# Designing a minibinder against an SRPBCC family protein

The target, an SRPBCC family protein from Actinomycetes: MATTLEASIDIDATPQDVWAVVSDLKRMGEWSPQCRKMRVLGGVVEEGTKTVNINRKGLLVWPTTSKVVKFQPNKAIAFRILENRTIWSYELEPTSGGTKVIERREAPTGTSKVSQFLVKTVLGGNEDFEVDLVNGMNTTLARIKSAAERK

The starting binder: MSRAERRRRFLEAFKRGLERLLKLTDSEELTEEEEKEIESAMAIAVVPAEDFDDEDFDEIIDELEDEL

Structure prediction before any mutation:
């Protein structure tokens, strides 16, 4: 069955300042522990933009590809990973102290055979996968917070 | 096979696998054949992390982007 994973963080910066960090997908490797590199094809992030993602775990690297499926400046960005049909999203909510960022991973079509292959072969095992992913999501948000709050 | 030749073969496999994946990125819903294609492409594109740097991946991605 499909699983939605979610993490959030409060950032002491405006939605515009947070958006500048979150939407700059080529910097994903600075935030995400699993992401070694994210290349934005064509250089511009907008709806329909494709990316190549270089993932790392342990001694292995592998590519995934994505397509930006939501791009709402200062509000939300989402991209769909082809290989496992998951959708990763970052939603920004204005708050009295700044901005709340909500990071989600959704699997709207369920787990694919490719996802099962990746878990078994590359991602270190079935049962710890989602715990590791949520820990990575929290790390990603903490690093985004640090970058967005830096002058 | 030399270290340099092994490295070159892994980069070529990585590029070929990625190229096959990029052809399917626009698909909204995958057929069973497309899922098998993705699995096959992924299998050849998993490579050792130690032997490659960011410039290697950038060069491959630049080449593929030029071919689009």
């Amino acid at each position: 069955m499909a699983t939605t994973l979610e993490a959030s963080i409060d950032i002491d910066a405006t939605p515009q300042d947070v958006w500048a960090v979150v939407s700059d997908l080529k910097r994903m490797g600075e935030w995400s522990p699993q992401c070694r590199k994210m290349r934005v094809l064509g250089g511009v992030v907008e709806e329909g933009t494709k990316t190549v993602n270089i993932n790392r775990k342990g001694l292995l690297v592998w590519p995934t590809t994505s397509k930006v499926v939501k791009f709402q400046p200062n509000k939300a960005i989402a991209f769909r990973i082809l290989e496992n049909r998951t959708i990763w999203s970052y939603e920004l909510e204005p708050t009295s102290g700044g901005t709340k960022v909500i990071e989600r991973r959704e699997a709207p079509t369920g787990t694919s055979k490719v996802s099962q292959f990746l878990v078994k072969t590359v991602l270190g095992g079935n049962e710890d996968f989602e715990v590791d992913l949520v820990n990575g999501m929290n790390t990603t948000l903490a690093r985004i917070k640090s970058a967005a709050e830096r002058k | 096979m030399s270290r340099a030749e092994r490295r070159r073969r892994f980069l070529e496999a990585f590029k070929r696998g990625l190229e096959r994946l990029l052809k399917l990125t626009d698909s909204e819903e995958l057929t069973e054949e497309e899922e098998k294609e993705i699995e096959s492409a992924m299998a050849i594109a998993v490579v050792p992390a130690e032997d490659f740097d960011d410039e290697d991946f950038d060069e491959i991605i630049d080449e593929l982007e030029d071919e689009l």

Every structure and binding outcome here is predicted by computation, and none is measured.

## The first helix and its neighbours

Q: True or false: L21N+D26Q would cost the starting binder some of its binding.

A: True, predicted binding drops. Binder N21 trades packing against target E83 for a hydrogen bond, while Q26 gives up the aspartate's salt bridges to target K50 and K67. That lost charge pairing is a plausible cost. The starting binder remains the template, the best design so far, on which new changes are made.

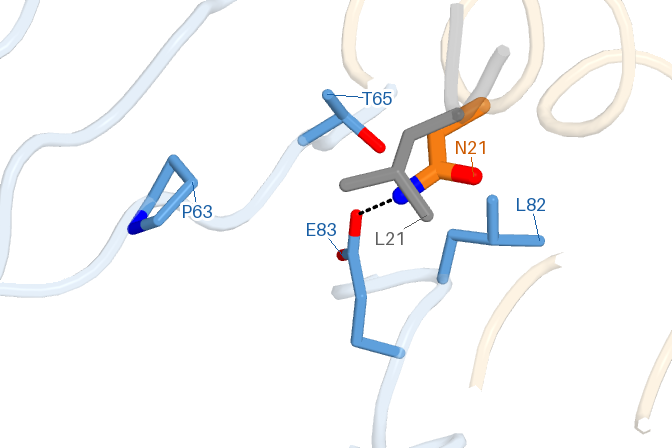
L21N beside target L82 and E83, with the old side chain gray, the new one orange and target residues blue. Throughout, dashed lines are the polar contacts of just the one model drawn; only those that persist from model to model count as bonds in the text.

Q: True or false: relative to the template, F14V+L24W+F52M would favor binding.

A: False; it is predicted to disfavor binding strongly. Binder V14 still reaches target P63 and adds target V52, position 24 moves from target L82 to R80, and binder M52 keeps its backbone hydrogen bond. These contacts do not explain so large a loss.

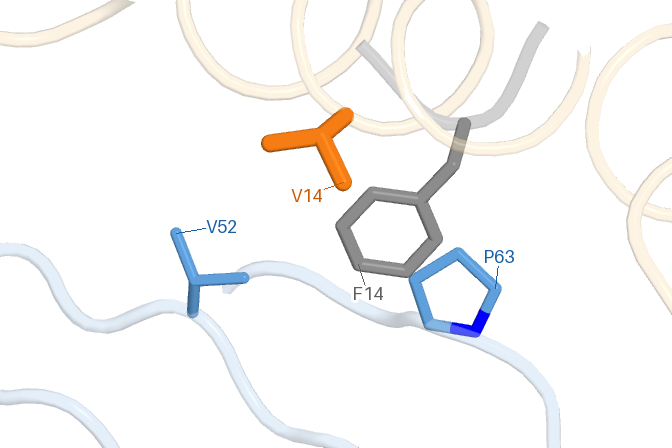
F14V near target V52 and P63, with the old binder laid onto the new pose.

Q: Suppose T25Q+E28Q+I61E were present. Would this become a poorer binder?

A: Yes, a far poorer one in the prediction. Binder Q25 gains hydrogen bonds, but Q28 lets go of target R80 and R85. In the binder's third helix, E61 swaps packing against target R39 and V52 for a salt bridge to target K37. The new polar contacts apparently cannot repay those losses.

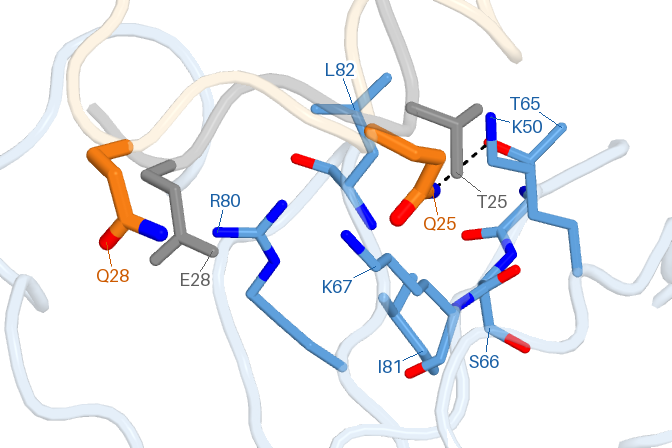
T25Q+E28Q among target K50, T65, K67 and R80.

Q: Is F14N+T25Q+V47M a stronger or weaker binder than the template?

A: Weaker, as modelled. Binder Q25 again adds hydrogen bonds, and M47 adds packing against target V61. But the small, polar N14 loses the phenylalanine's contact with target P63, which may leave a nonpolar patch poorly covered.

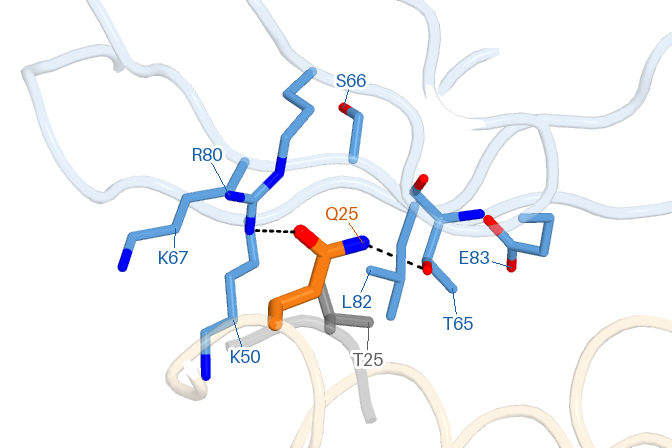
T25Q beside target T65, S66, K67 and R80.

## The target's lysines and arginines

Q: Would you expect I61E+E65W to help the binder engage the target?

A: No, it is expected to hinder engagement. Binder E61 again turns from target R39 and V52 toward K37. Binder W65 rests against target R39 without the glutamate's salt bridge, and binder D58 and D62 lose theirs too. That arginine seems to need acidic partners.

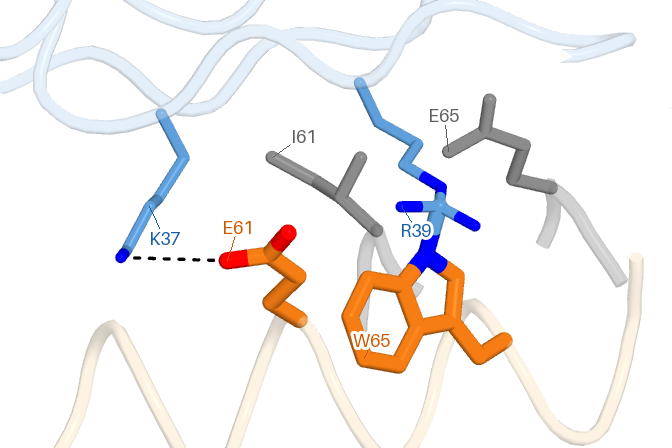
I61E+E65W near target K37 and R39, with the old binder laid onto the new pose.

Q: True or false: L24F+T25A+D26E would cost the binder some binding.

A: True, computed binding falls. At the end of the binder's first helix, F24 only grazes target L82, and A25 lacks the hydroxyl that bonds to target T65. Binder E26 pairs with target K50 but no longer K67, so this whole corner appears looser.

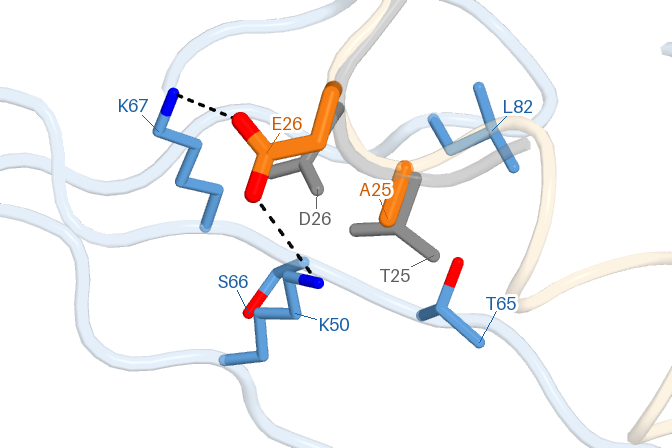
T25A+D26E beside target K50, T65, K67 and L82.

Q: True or false: compared with the template, D26Y+D58L+I61Y would favor binding.

A: False; predicted binding is much worse. Both tyrosines pack broadly, but binder position 26 loses its salt bridges to target K50 and K67, and position 58 loses those to target K37 and R39. Extra packing looks like a poor substitute for charge on this basic surface.

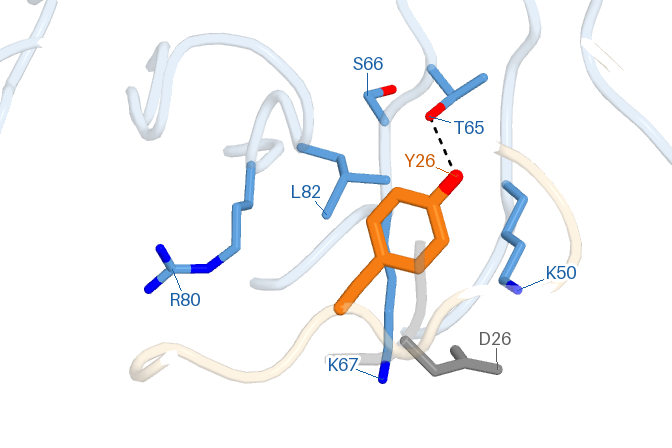
D26Y among target K50, T65, K67 and L82.

## The central loop and the third helix

Q: Suppose the binder carried V46E+P48Y. Would it bind more poorly?

A: Yes, it is predicted to bind far more poorly. In the template, binder V46 sits against target L60 and W62, with binder P48 at the edge of the interface. The variant cannot be placed reliably, so its contacts are unknown. A charge in that nonpolar spot, or the loss of proline's stiffness, could be responsible.

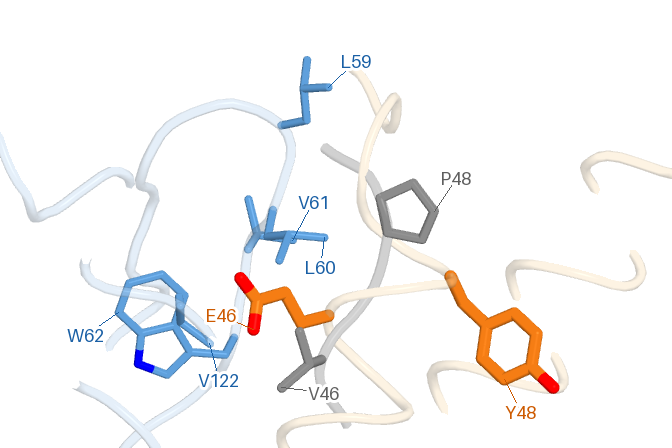
V46E+P48Y laid onto the earlier design's pose, near target L59, L60, V61 and W62.

Q: Is E35Y+F57Q+E65M stronger or weaker than the template?

A: Much weaker, by prediction. Binder Y35 stays peripheral, while Q57 leaves target I54 and bonds to the backbone of target L59. Binder M65 finds new packing but forfeits the salt bridge to target R39 and the hydrogen bond to target G42. Losing the ring or the acid may matter.

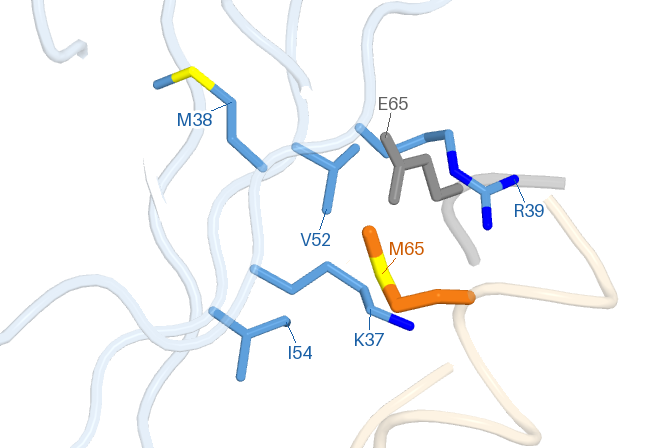
E65M near target K37, R39 and I54, with the old binder laid onto the new pose.

Q: Would you expect P48I+D53W+I61M to improve engagement?

A: No, modelled engagement suffers badly. Binder M61 keeps the isoleucine's partners, target R39 and V52, and positions 48 and 53 remain marginal, though binder V46 slips off target L60. The contacts explain little; an altered loop shape is one possibility.

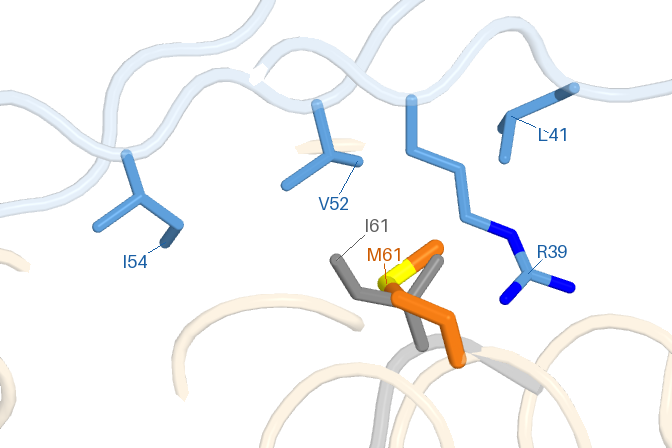
I61M beside target R39, L41, V52 and I54.

Q: True or false: V47L+D53E would cost the binder some of its hold.

A: False; it gains predicted binding. Binder L47 preserves the backbone pairing with target V61, and position 53 shifts from brushing target R36 to brushing R56. Target R56 now also bonds to the backbones of binder A49 and F52 and forms a salt bridge with binder D54. The benefit may therefore be indirect, and neither change can be credited alone. Both enter the template.

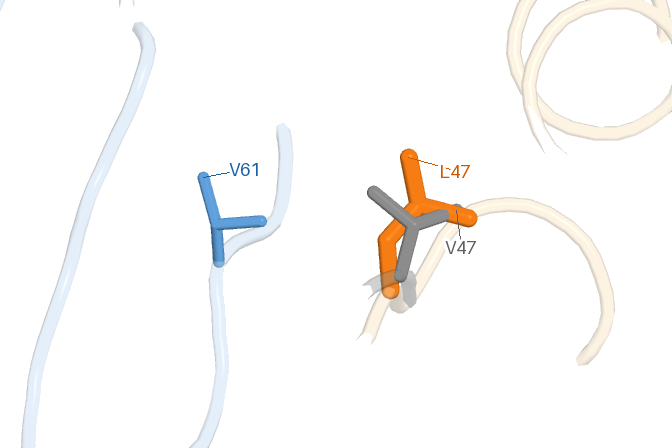
V47L beside target V61.

## The loop after the first helix

Q: True or false: relative to this new template, L30A+L68A would favor binding.

A: False; computed binding is about the same. Binder A30 loses the leucine's packing against target L82 and R85, and A68 loses a glancing contact with target L41. Neither leucine seems essential, but the changes are not carried forward.

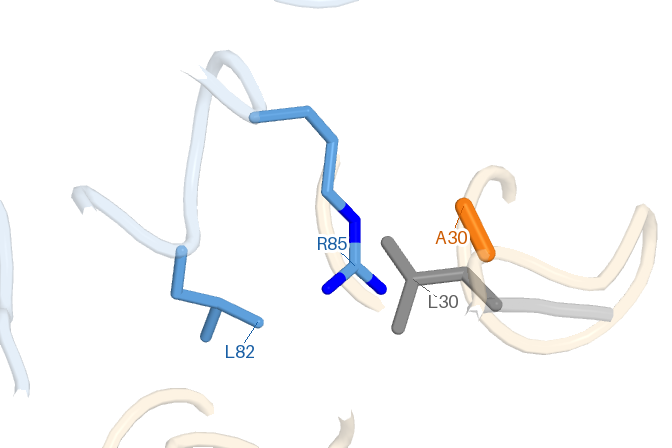
L30A near target L82 and R85.

Q: Suppose L24R+L30P+E65R were present. Would the binder be poorer?

A: Yes, poorer as predicted. Binder positions 24 and 30 both come away from target L82. Binder R65 puts a positive charge beside target R39, where the template has a salt bridge, so repulsion probably contributes.

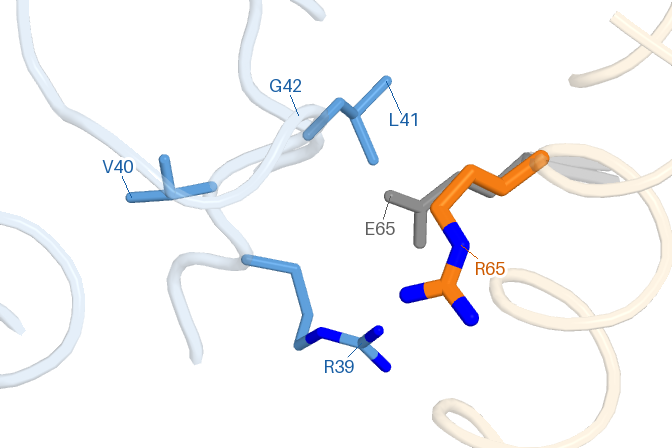
E65R beside target R39, L41 and G42.

Q: Is the D26E+E28Q+D58E design a stronger or weaker binder?

A: It is expected to be weaker. Binder E26 keeps both lysine partners, but Q28 loses target R80 and R85, and E58 holds target K37 while releasing R39. Both the presence and the reach of an acid may count.

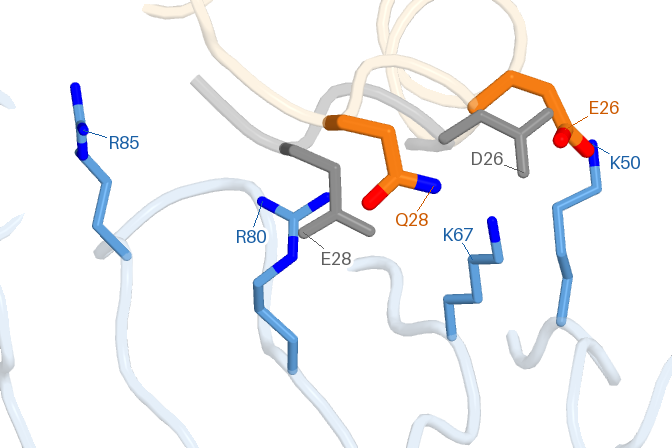
D26E+E28Q among target K50, K67, R80 and R85.

## Around target R56

Q: Would you expect E28A+L47R to help this binder engage?

A: No, predicted engagement falls sharply. Binder A28 cannot form the salt bridge to target R80. Binder R47 retains the backbone pairing with target V61, yet binder A49 and F52 lose their hydrogen bonds to target R56, suggesting that both loops are disturbed.

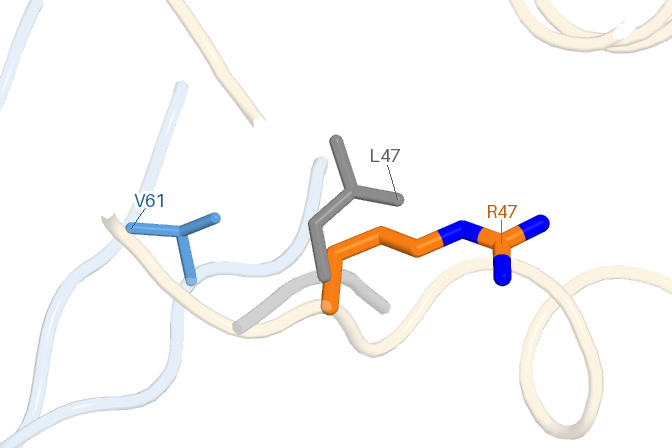
L47R beside target V61.

Q: True or false: D54E+E65D would cost some binding.

A: True, modelled binding declines although both charges are kept. Binder E54 still pairs with target R36 and R56 and adds packing. The shorter D65 holds target L41 and G42 but loses the salt bridge to target R39, perhaps for lack of reach. The binder's first helix also shifts its contacts.

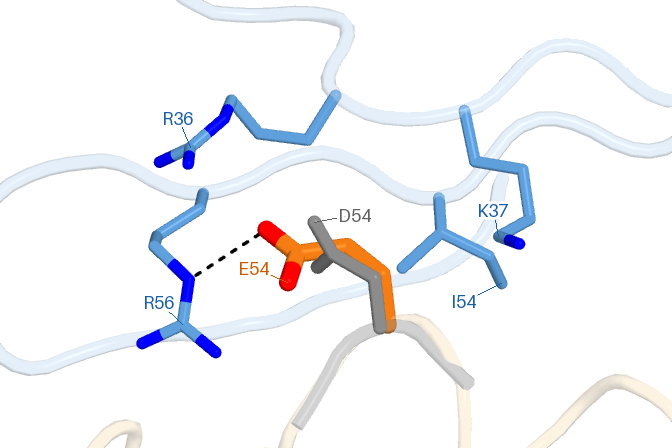
D54E among target R36, K37, I54 and R56.

## The first helix's tip and the two loops

Q: True or false: against the template, T25I+L47I+F57V would favor binding.

A: False; predicted binding is essentially unchanged, and the template stays. Binder I25 packs against target K50, T65 and S66 without threonine's hydrogen bond, and I47 keeps the backbone pairing. Binder V57 loses target V61, but binder F52 now packs there and may compensate.

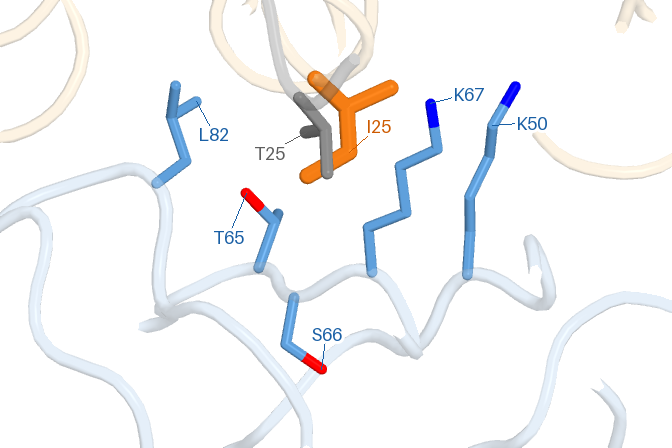
T25I beside target K50, T65 and S66.

Q: Suppose L30K+V46N were introduced. Would the binder become poorer?

A: Yes, far poorer as computed. Binder K30 only skims target L82 and R85, while N46 keeps target L60 but loses W62. Since an earlier design tolerates alanine at 30, the polar residue at 46 is the likelier cause, though lysine near target R85 could also hurt.

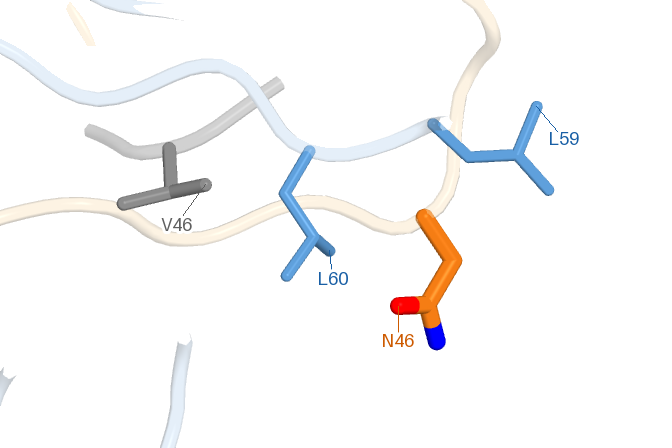
V46N near target L59 and L60, with the old binder laid onto the new pose.

Q: Is T25V+S27V+A43E a stronger or weaker binder than the template?

A: Stronger, by prediction. Binder V25 keeps threonine's packing and trades the hydrogen bond to target T65 for one from its own backbone to target R80. Binder V27 retains its backbone bonds to target R80 and R85, E43 makes no lasting contact, and binder E39 newly packs against target K113. These modest shifts single out no cause. All three changes are kept.

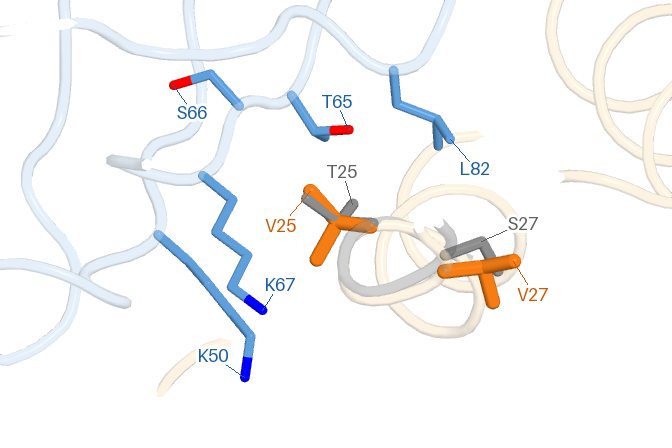
T25V+S27V near target K50, T65, S66 and L82.

## What this target wants

The best design overall is the starting binder with T25V+S27V+A43E+V47L+D53E. It is predicted to bind far better than the start, and its interface is modelled with confidence.

Its sequence: MSRAERRRRFLEAFKRGLERLLKLVDVEELTEEEEKEIESAMEIAVLPAEDFEDEDFDEIIDELEDEL

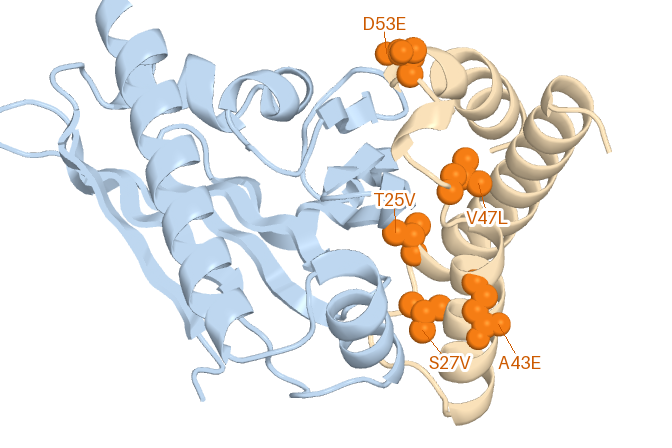
The whole final complex, with the target pale blue, the binder pale orange and side chains that differ from the start as orange spheres.

Because every design combines changes, the preferences at single positions are inferences. The predictions favor acids facing the target's basic residues: binder D26 against target K50 and K67, binder D54 against target R36 and R56, and binder D58, D62 and E65 around target R39. Binder E28, near target R80 and R85, also seems worth keeping. Every design that alters 26, 28, 58 or 65 fares worse, even when one acid replaces another.

They also favor nonpolar side chains across the middle: binder F14 on target P63, binder L21 and L24 on target L82, binder V46 on target L60 and W62, and binder I61 on target V52 and I54. Position 57 appears to accept phenylalanine or valine, and position 25 suits the beta-branched threonine, isoleucine or valine. In the central loop, the predictions favor valine, leucine or isoleucine at 47, proline at 48, and a backbone that bonds to target R56, L59 and V61.

The predictions disfavor polar residues at binder positions 14, 46 and 61, a positive charge beside target R39, and trading salt bridges for bulk. A side chain that merely adds contacts, as Q25 and Y26 do, is no assurance of better predicted binding.